# Mutational analysis of a nanobody against a DUF4375 domain-containing protein

The target is a DUF4375 domain-containing protein from Clostridiaceae.

Target sequence: MEKETCNIICIEKDQERNAIIELTENEDTVTIKFSVGELVLTKEGDNYFETLIKLREELEKMDIKLLCKGCCKNVYPSGMLLNMGAGRNAYTLIYGEQAKRNSLVDIFDTCLLDEYATIQEQSEYFENWILSLRR

Starting nanobody (VHH), numbered sequentially along the chain: QVQLQESGGGLVQAGGSLRLSCAASGSDSDFIDMGWYRQAPGKQREFVAISLDGHNRAAGSVKGRFTISRDNAKNTVYLQMNSLEPEDTAVYYCNVGNIVTEYWGQGTQVTVSA

This is the structural model for those sequences.
């Protein structure tokens, strides 16, 4: 069982707060424990990216923006990263360009508020990126 | 079209070593994800290792014994397997892809005798 702790900034009511993210990895599952102040949310799943989406669903209802790369508009994993890499890494996508090896990021690295996107906005960017490769 | 040429499998005694190779050829050769799965008889295919841009990941069962590497100029991914054990016996599959597509090799047999 692997365990790791990250400090990530989140935005709540226009205020920066430090969130503590605890990552645990067992054989077939990962766990994300999010803590900010008295709020504690724990989610489990098959990989970190999809488990982060489960956490984001709760945070979006509370209007809390977690500023990590996995919540950035133009960041998305390949199927191999989800299945083989536990979903920890993802690619930064640029319209008209295929994903490149040097565009790989850790989804728990810090991102800027200007890069943040909702789950829906992130998904729409990815679909548009796919279409941009056909032009 | 992409073609995968796997090599390096075979029979080896416990404690021995093998080096698997998988060369990708075809149109664009800039695959960003390259890795290995294995499947033992009667079991599900399991992750072995993946090579990301200089950042590699291996399954816990092979950590410290298997090393993945790649030669981007040759579009080739390697799996160096050391300290082989009978439980490593399986068909090893090369897997390469980009964010929208994946390709699988035909598999190469690795047999580790006691």
């Amino acid at each position: 069982m692997e365990k790791e702790t990250c400090n990530i900034i989140c935005i709540e009511k226009d205020q920066e707060r430090n969130a503590i993210i605890e990552l645990t990895e067992n054989e077939d599952t990962v766990t994300i424990k999010f803590s900010v102040g008295e709020l504690v949310l724990t989610k489990e799943g098959d990989n970190y990216f999809e488990t982060l989406i489960k956490l984001r669903e709760e945070l979006e209802k509370m209007d809390i923006k977690l500023l990590c790369k996995g919540c950035c508009k133009n960041v998305y994993p390949s199927g191999m990263l989800l299945n083989m890499g536990a979903g920890r890494n993802a690619y930064t996508l640029i319209y008209g360009e295929q994903a490149k090896r040097n565009s790989l990021v850790d989804i728990f690295d810090t991102c800027l508020l200007d890069e943040y996107a909702t789950i829906q906005e992130q998904s729409e960017y990815f679909e548009n990126w796919i279409l941009s490769l056909r032009r | 079209q992409v073609q995968l040429q796997e090599s390096g499998g075979g029979l080896v005694q416990a404690g021995g070593s093998l080096r698997l190779s998988c060369a990708a050829s075809g149109s664009d050769s800039d695959f960003i994800d390259m890795g290995w799965y294995r499947q033992a008889p009667g079991k599900q295919r399991e992750f072995v290792a993946i090579s990301l841009d200089g950042h590699n990941r291996a399954a816990g069962s092979v950590k410290g014994r298997f090393t993945i590497s790649r030669d981007n100029a040759k579009n080739t991914v390697y799996l160096q397997m050391n300290s082989l054990e009978p439980e490593d016996t399986a068909v090893y599959y090369c897997n390469v892809g980009n964010i929208v597509t994946e390709y699988w090799g035909q598999g190469t047999q690795v047999t580790v005798s006691a």

All structures and outcomes described here are computational predictions, and none has been measured experimentally.

## 1. D30N and T101N

In the nanobody, D30 of CDR1 only grazes target R101, and T101 of CDR3 has no consistent partner. With both changed to asparagine, predicted affinity increases, and the candidate becomes the reference, the design on which further mutations are made. The new residues gain no contacts, so the interface does not explain the improvement, and neither mutation can be credited alone.

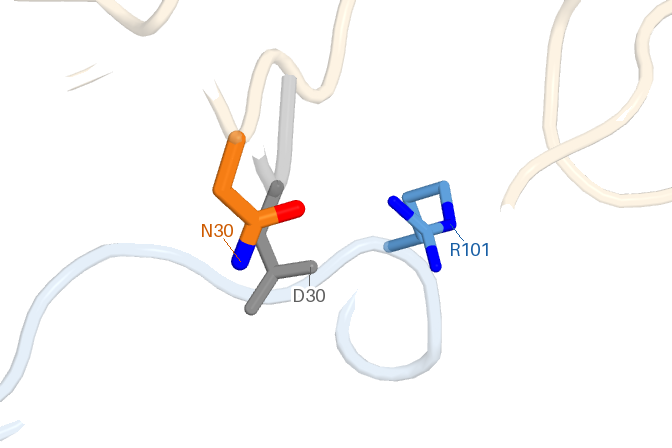
D30N beside target R101, with the old side chain in gray, the new one in orange and the target in blue. Dashes in these pictures mark polar contacts in a single prediction; the description keeps to bonds found in a majority of the models.

## 2. N30V and G35A

Both mutations fall in CDR1, where N30 brushes target R101 and G35 lies just within reach of the target's helical M80 and M84. The candidate is a far poorer predicted binder and is discarded. No reliable complex emerges. A methyl group at position 35 may crowd the methionines, although the valine could also contribute.

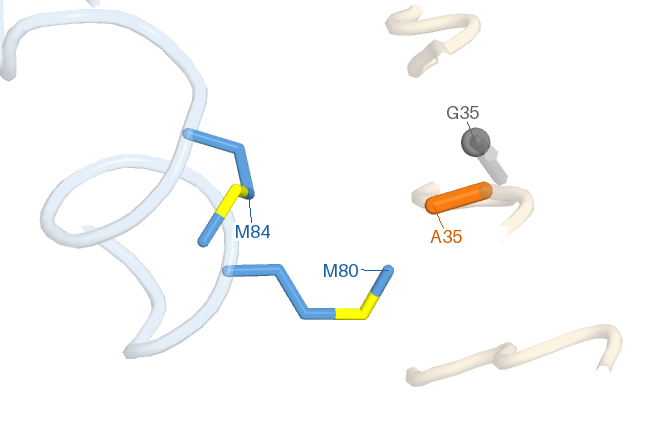
G35A with target M80 and M84.

## 3. I50D and V100Y

I50 of CDR2 rests against target M80 and M84, and V100 of CDR3 against target W129. Replacing them with aspartate and tyrosine brings a large predicted loss, so the reference stands. The nanobody can no longer be placed with confidence. Burying a carboxylate against methionines is a plausible cost, but the effect of the bulkier Y100 cannot be separated from it.

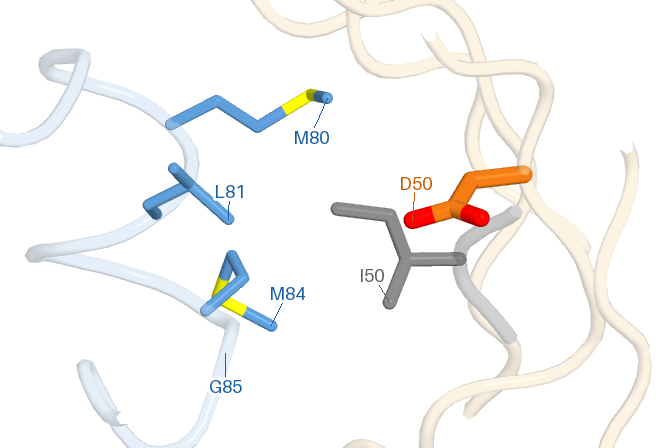
I50D with target M80, L81, M84 and G85.

## 4. N95I

N95, at the base of CDR3, presents a polar amide to target M80. With isoleucine there, the nanobody is predicted to bind much more tightly and becomes the new reference. I95 contacts both M80 and M84 of the target, while nanobody E102 gains a hydrogen bond to the M80 backbone. A hydrocarbon side chain probably suits these methionines because it extends nonpolar packing without burying a polar group.

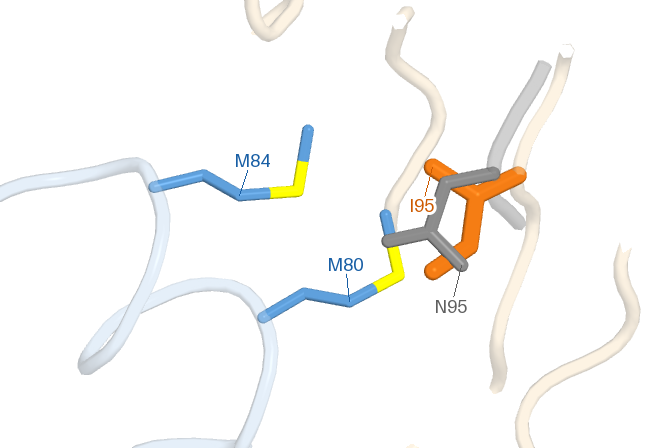
N95I with target M80 and M84.

## 5. G97A

This mutation adds a methyl group to G97 of CDR3, which makes only glancing contact with target M80. Predicted affinity decreases sharply, and glycine is retained. A97 does lie against M80, but nanobody I95 loses target M84, N98 loses target Q98, and E102 loses its hydrogen bond to the target backbone. Even a small side chain appears to disturb how the loop sits.

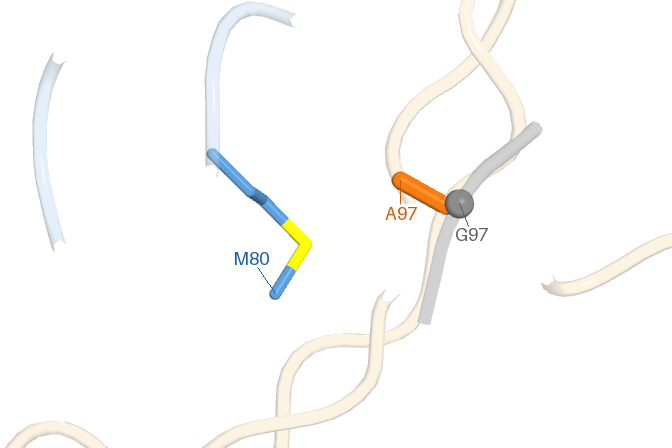
G97A beside target M80.

## 6. G97I and I99R

Within CDR3, G97 skims target M80, while I99 nestles among target S78, Y91, A99, F126 and W129. The double mutant is expected to be a much weaker binder and is set aside. Its binding mode is unresolved. Isoleucine probably disturbs position 97 as alanine does, and arginine would bring a charge into a largely aromatic pocket.

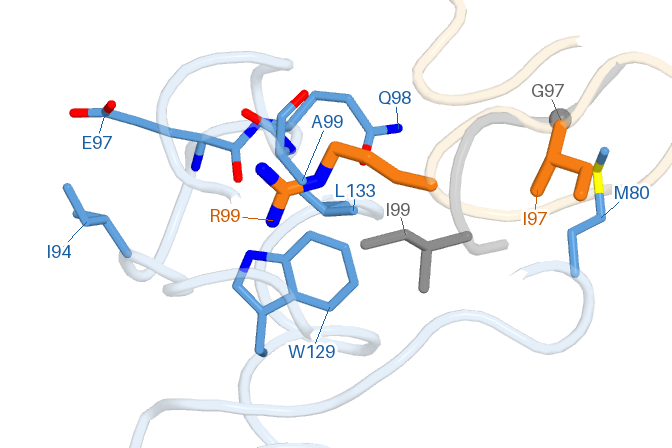
G97I and I99R superimposed on the reference pose, with target residues including M80, Q98, A99 and W129.

## 7. R57N and I95N

R57 of CDR2 forms a salt bridge with target E25, hydrogen-bonds to the backbone of target M84 and touches target G85. It becomes asparagine, as does I95, the partner of target M80 and M84. The result is a large predicted loss, and neither mutation is kept. No dependable pose is found. Undoing N95I could suffice to explain this, though asparagine also lacks the charge and reach of R57.

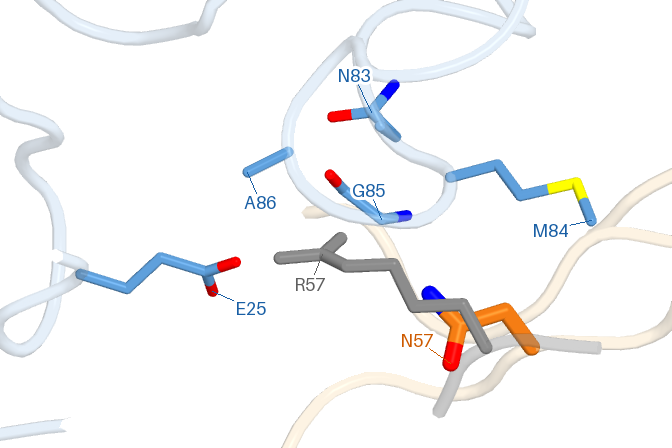
R57N with target E25 and N83 to A86.

## 8. R57M and I95N

Here methionine replaces the R57 that pairs with target E25, and I95, against the target methionines, again reverts to asparagine. This candidate is predicted to bind far more weakly, leaving the reference unchanged. Its placement is uncertain. Methionine is long but cannot form a salt bridge; because the reversion accompanies both R57N and R57M, however, neither candidate isolates the value of arginine.

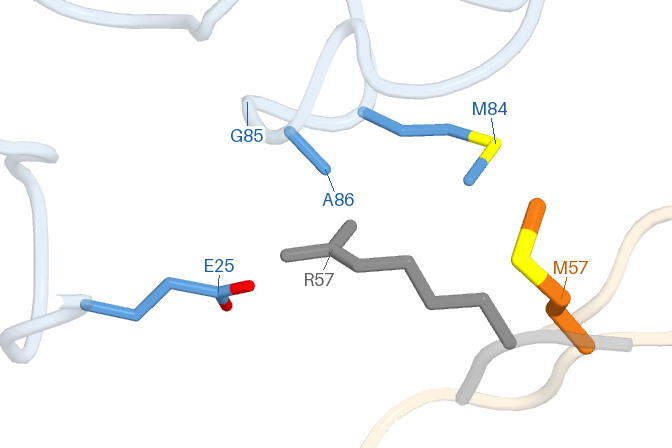
R57M with target E25, M84, G85 and A86.

## 9. G35Q and I50L

G35 of CDR1 and I50 of CDR2 both face target M80 and M84, the glycine marginally and the isoleucine closely. With glutamine and leucine in their places, predicted affinity decreases steeply, and the pair is dropped. The prediction yields no convincing complex. As in candidate 2, a side chain at position 35 may find too little room.

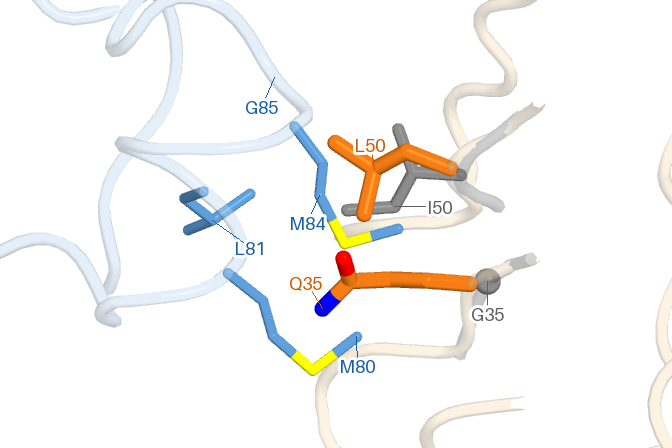
G35Q and I50L superimposed on the reference pose, with target M80, L81, M84 and G85.

## 10. G35A and L52V

Alanine replaces G35 at the edge of the target methionines, and valine replaces L52 of CDR2, which leans on target L81. The candidate is a much poorer predicted binder and is not pursued. A35 meets target M84, and V52 reaches target L81, Y91 and L104. However, nanobody I32, I95 and N98 lose target K100, M84 and Q98, respectively. The added methyl may displace M84 from I95, although the valine's share is unknown.

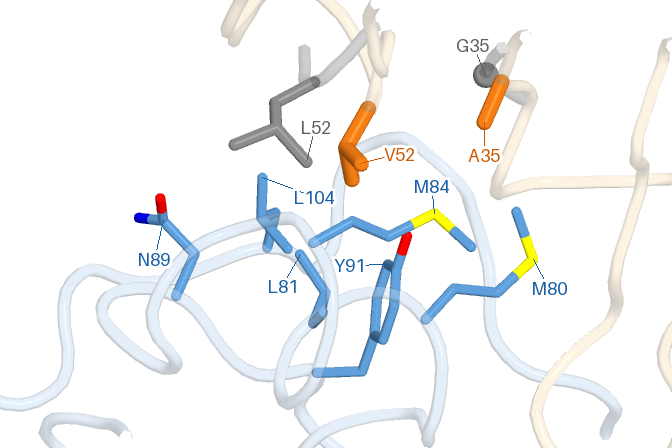
G35A and L52V with target M80, L81, M84, N89, Y91 and L104.

## 11. R57H and I99L

These mutations alter R57, which links target E25 and the M84 backbone, and I99, which occupies the pocket lined by target Y91, F126 and W129. A large predicted loss follows, so both original residues stay. H57 retains only the contact with target G85, whereas L99 remains in the pocket, exchanging target A99 for L93. Nanobody D33 and N98 also lose packing against target Y91 and Q98, respectively. The missing salt bridge and hydrogen bond are the likeliest cause, though leucine may contribute.

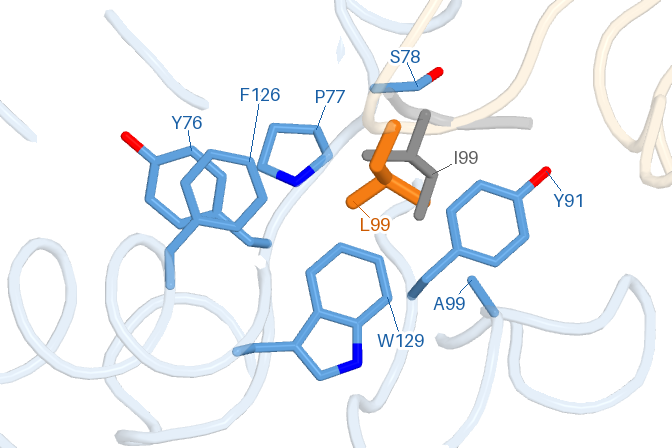
I99L with target residues including S78, Y91, F126 and W129.

## 12. A58Y and I99M

A58 of CDR2 has no persistent contact with the target, while I99 sits among target S78, Y91, A99, F126 and W129. With tyrosine and methionine at these positions, the candidate is expected to be a stronger binder, and it becomes the reference.

M99 keeps the isoleucine's partners and adds target Y76, P77 and L93, whereas Y58 stays off the interface. Nanobody N30 and H55 gain hydrogen bonds to target Q98 and N89, respectively, and framework R70 meets target R101. In exchange, D33 no longer packs against target Y91, L52 leaves target L81, and framework K63 loses its salt bridge with target E2. Flexible, unbranched methionine probably fills the pocket more fully, but an indirect effect of Y58 cannot be excluded.

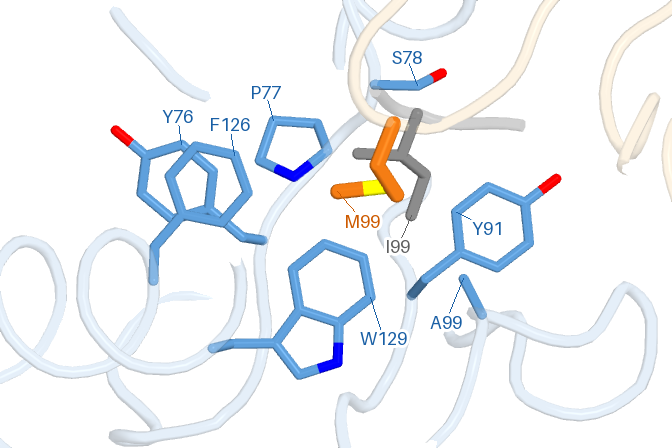
I99M with target Y76, P77, S78, Y91, A99, F126 and W129.

## 13. I50L

I50, in contact with target M80 and M84, now changes to leucine on its own. Predicted affinity is essentially unchanged, and the reference keeps isoleucine. L50 holds M84 but not M80; nanobody L52 gains target L104, and H55 loses its hydrogen bond to target N89. A similar aliphatic residue thus seems acceptable, which points to G35Q as the main liability in candidate 9, albeit in a different background.

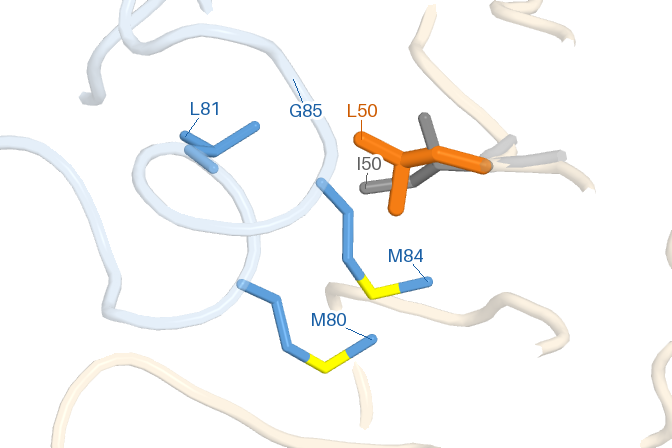
I50L with target M80, L81, M84 and G85.

## 14. I32S and D33T

In CDR1, I32 lies against target Y91, A99 and R101, while D33 hydrogen-bonds to target S78 and Y91 and touches M80. The serine and threonine variant is predicted to bind more weakly and is not adopted. S32 hydrogen-bonds to target Y91 and the R101 backbone, and T33 contacts target M80 and L81. The aspartate's hydrogen bonds disappear, however, along with those of nanobody N30 and H55. The new interactions apparently fail to compensate.

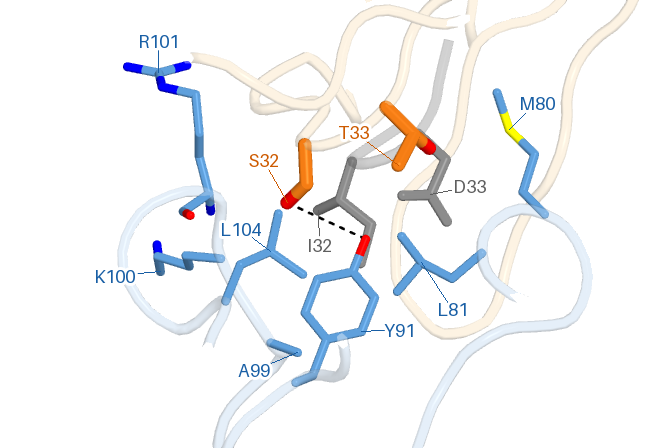
I32S and D33T with target residues including M80, L81, Y91 and R101.

## 15. D33L and I50P

Leucine replaces D33, the polar partner of target S78 and Y91, and proline replaces I50 beside the target methionines. The candidate is expected to be a far weaker binder, and the reference is kept. No trustworthy arrangement of the two chains is obtained. Leucine cannot supply the aspartate's hydrogen bonds and proline may distort the CDR2 backbone, so either could be responsible.

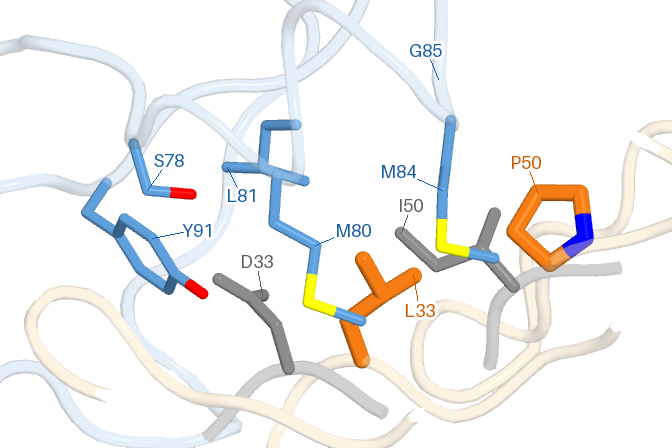
D33L and I50P with target residues including S78, M80, M84 and Y91.

## 16. G97L

Leucine is introduced at G97, where CDR3 passes lightly over target M80. Predicted affinity decreases greatly, and the mutation is rejected. The complex is too uncertain for contacts to be assigned. Together with G97A, this suggests that the position lacks room for a side chain or needs the backbone freedom of glycine.

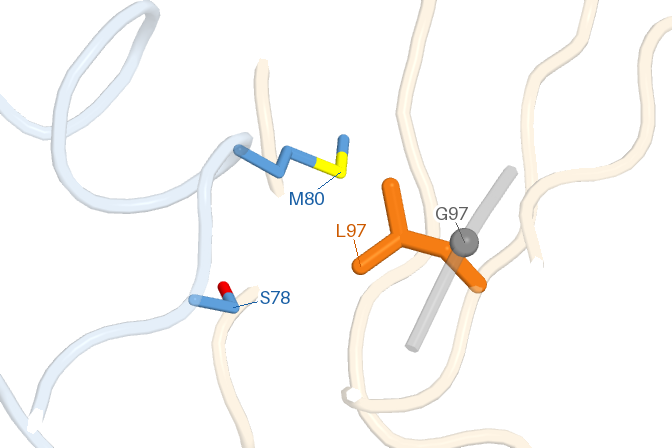
G97L with target S78 and M80.

## Final design and interface requirements

The best design is candidate 12, which carries D30N, A58Y, N95I, I99M and T101N and is predicted to bind much more tightly than the starting nanobody.

Final sequence: QVQLQESGGGLVQAGGSLRLSCAASGSDSNFIDMGWYRQAPGKQREFVAISLDGHNRYAGSVKGRFTISRDNAKNTVYLQMNSLEPEDTAVYYCIVGNMVNEYWGQGTQVTVSA

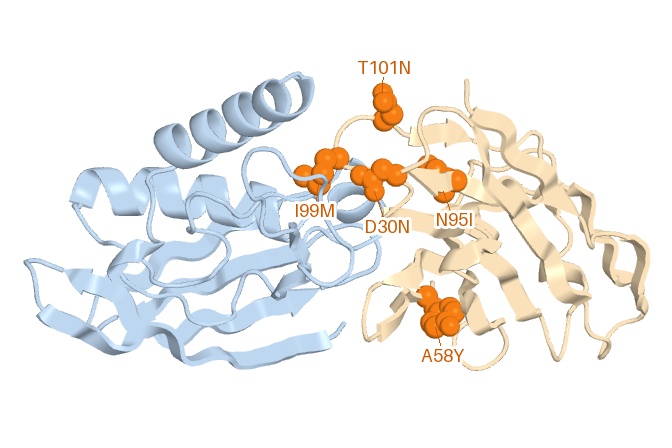
The final complex, with the target in pale blue, the nanobody in pale orange and the side chains that differ from the start as orange spheres.

The predictions favor a nonpolar surface around target M80 and M84, supplied by nanobody I50 and I95 together with framework Y37 and F47. Isoleucine at 95 is the only gain traced to a single mutation, while position 50 accepts isoleucine or leucine. The target pocket around Y91, F126 and W129 appears to suit a long, flexible hydrophobic residue at nanobody position 99, although methionine is tested only alongside A58Y.

Around this core, the predictions favor keeping D33 for its hydrogen bonds to target S78 and Y91, and R57 for its links to target E25 and the M84 backbone. Both preferences are inferred from double mutants, as are the cautions against aspartate or proline at nanobody position 50 and arginine at 99. Side chains are best avoided at G97 and probably at G35: alanine at either site adds a local contact, yet comes with lost contacts elsewhere and much lower predicted affinity.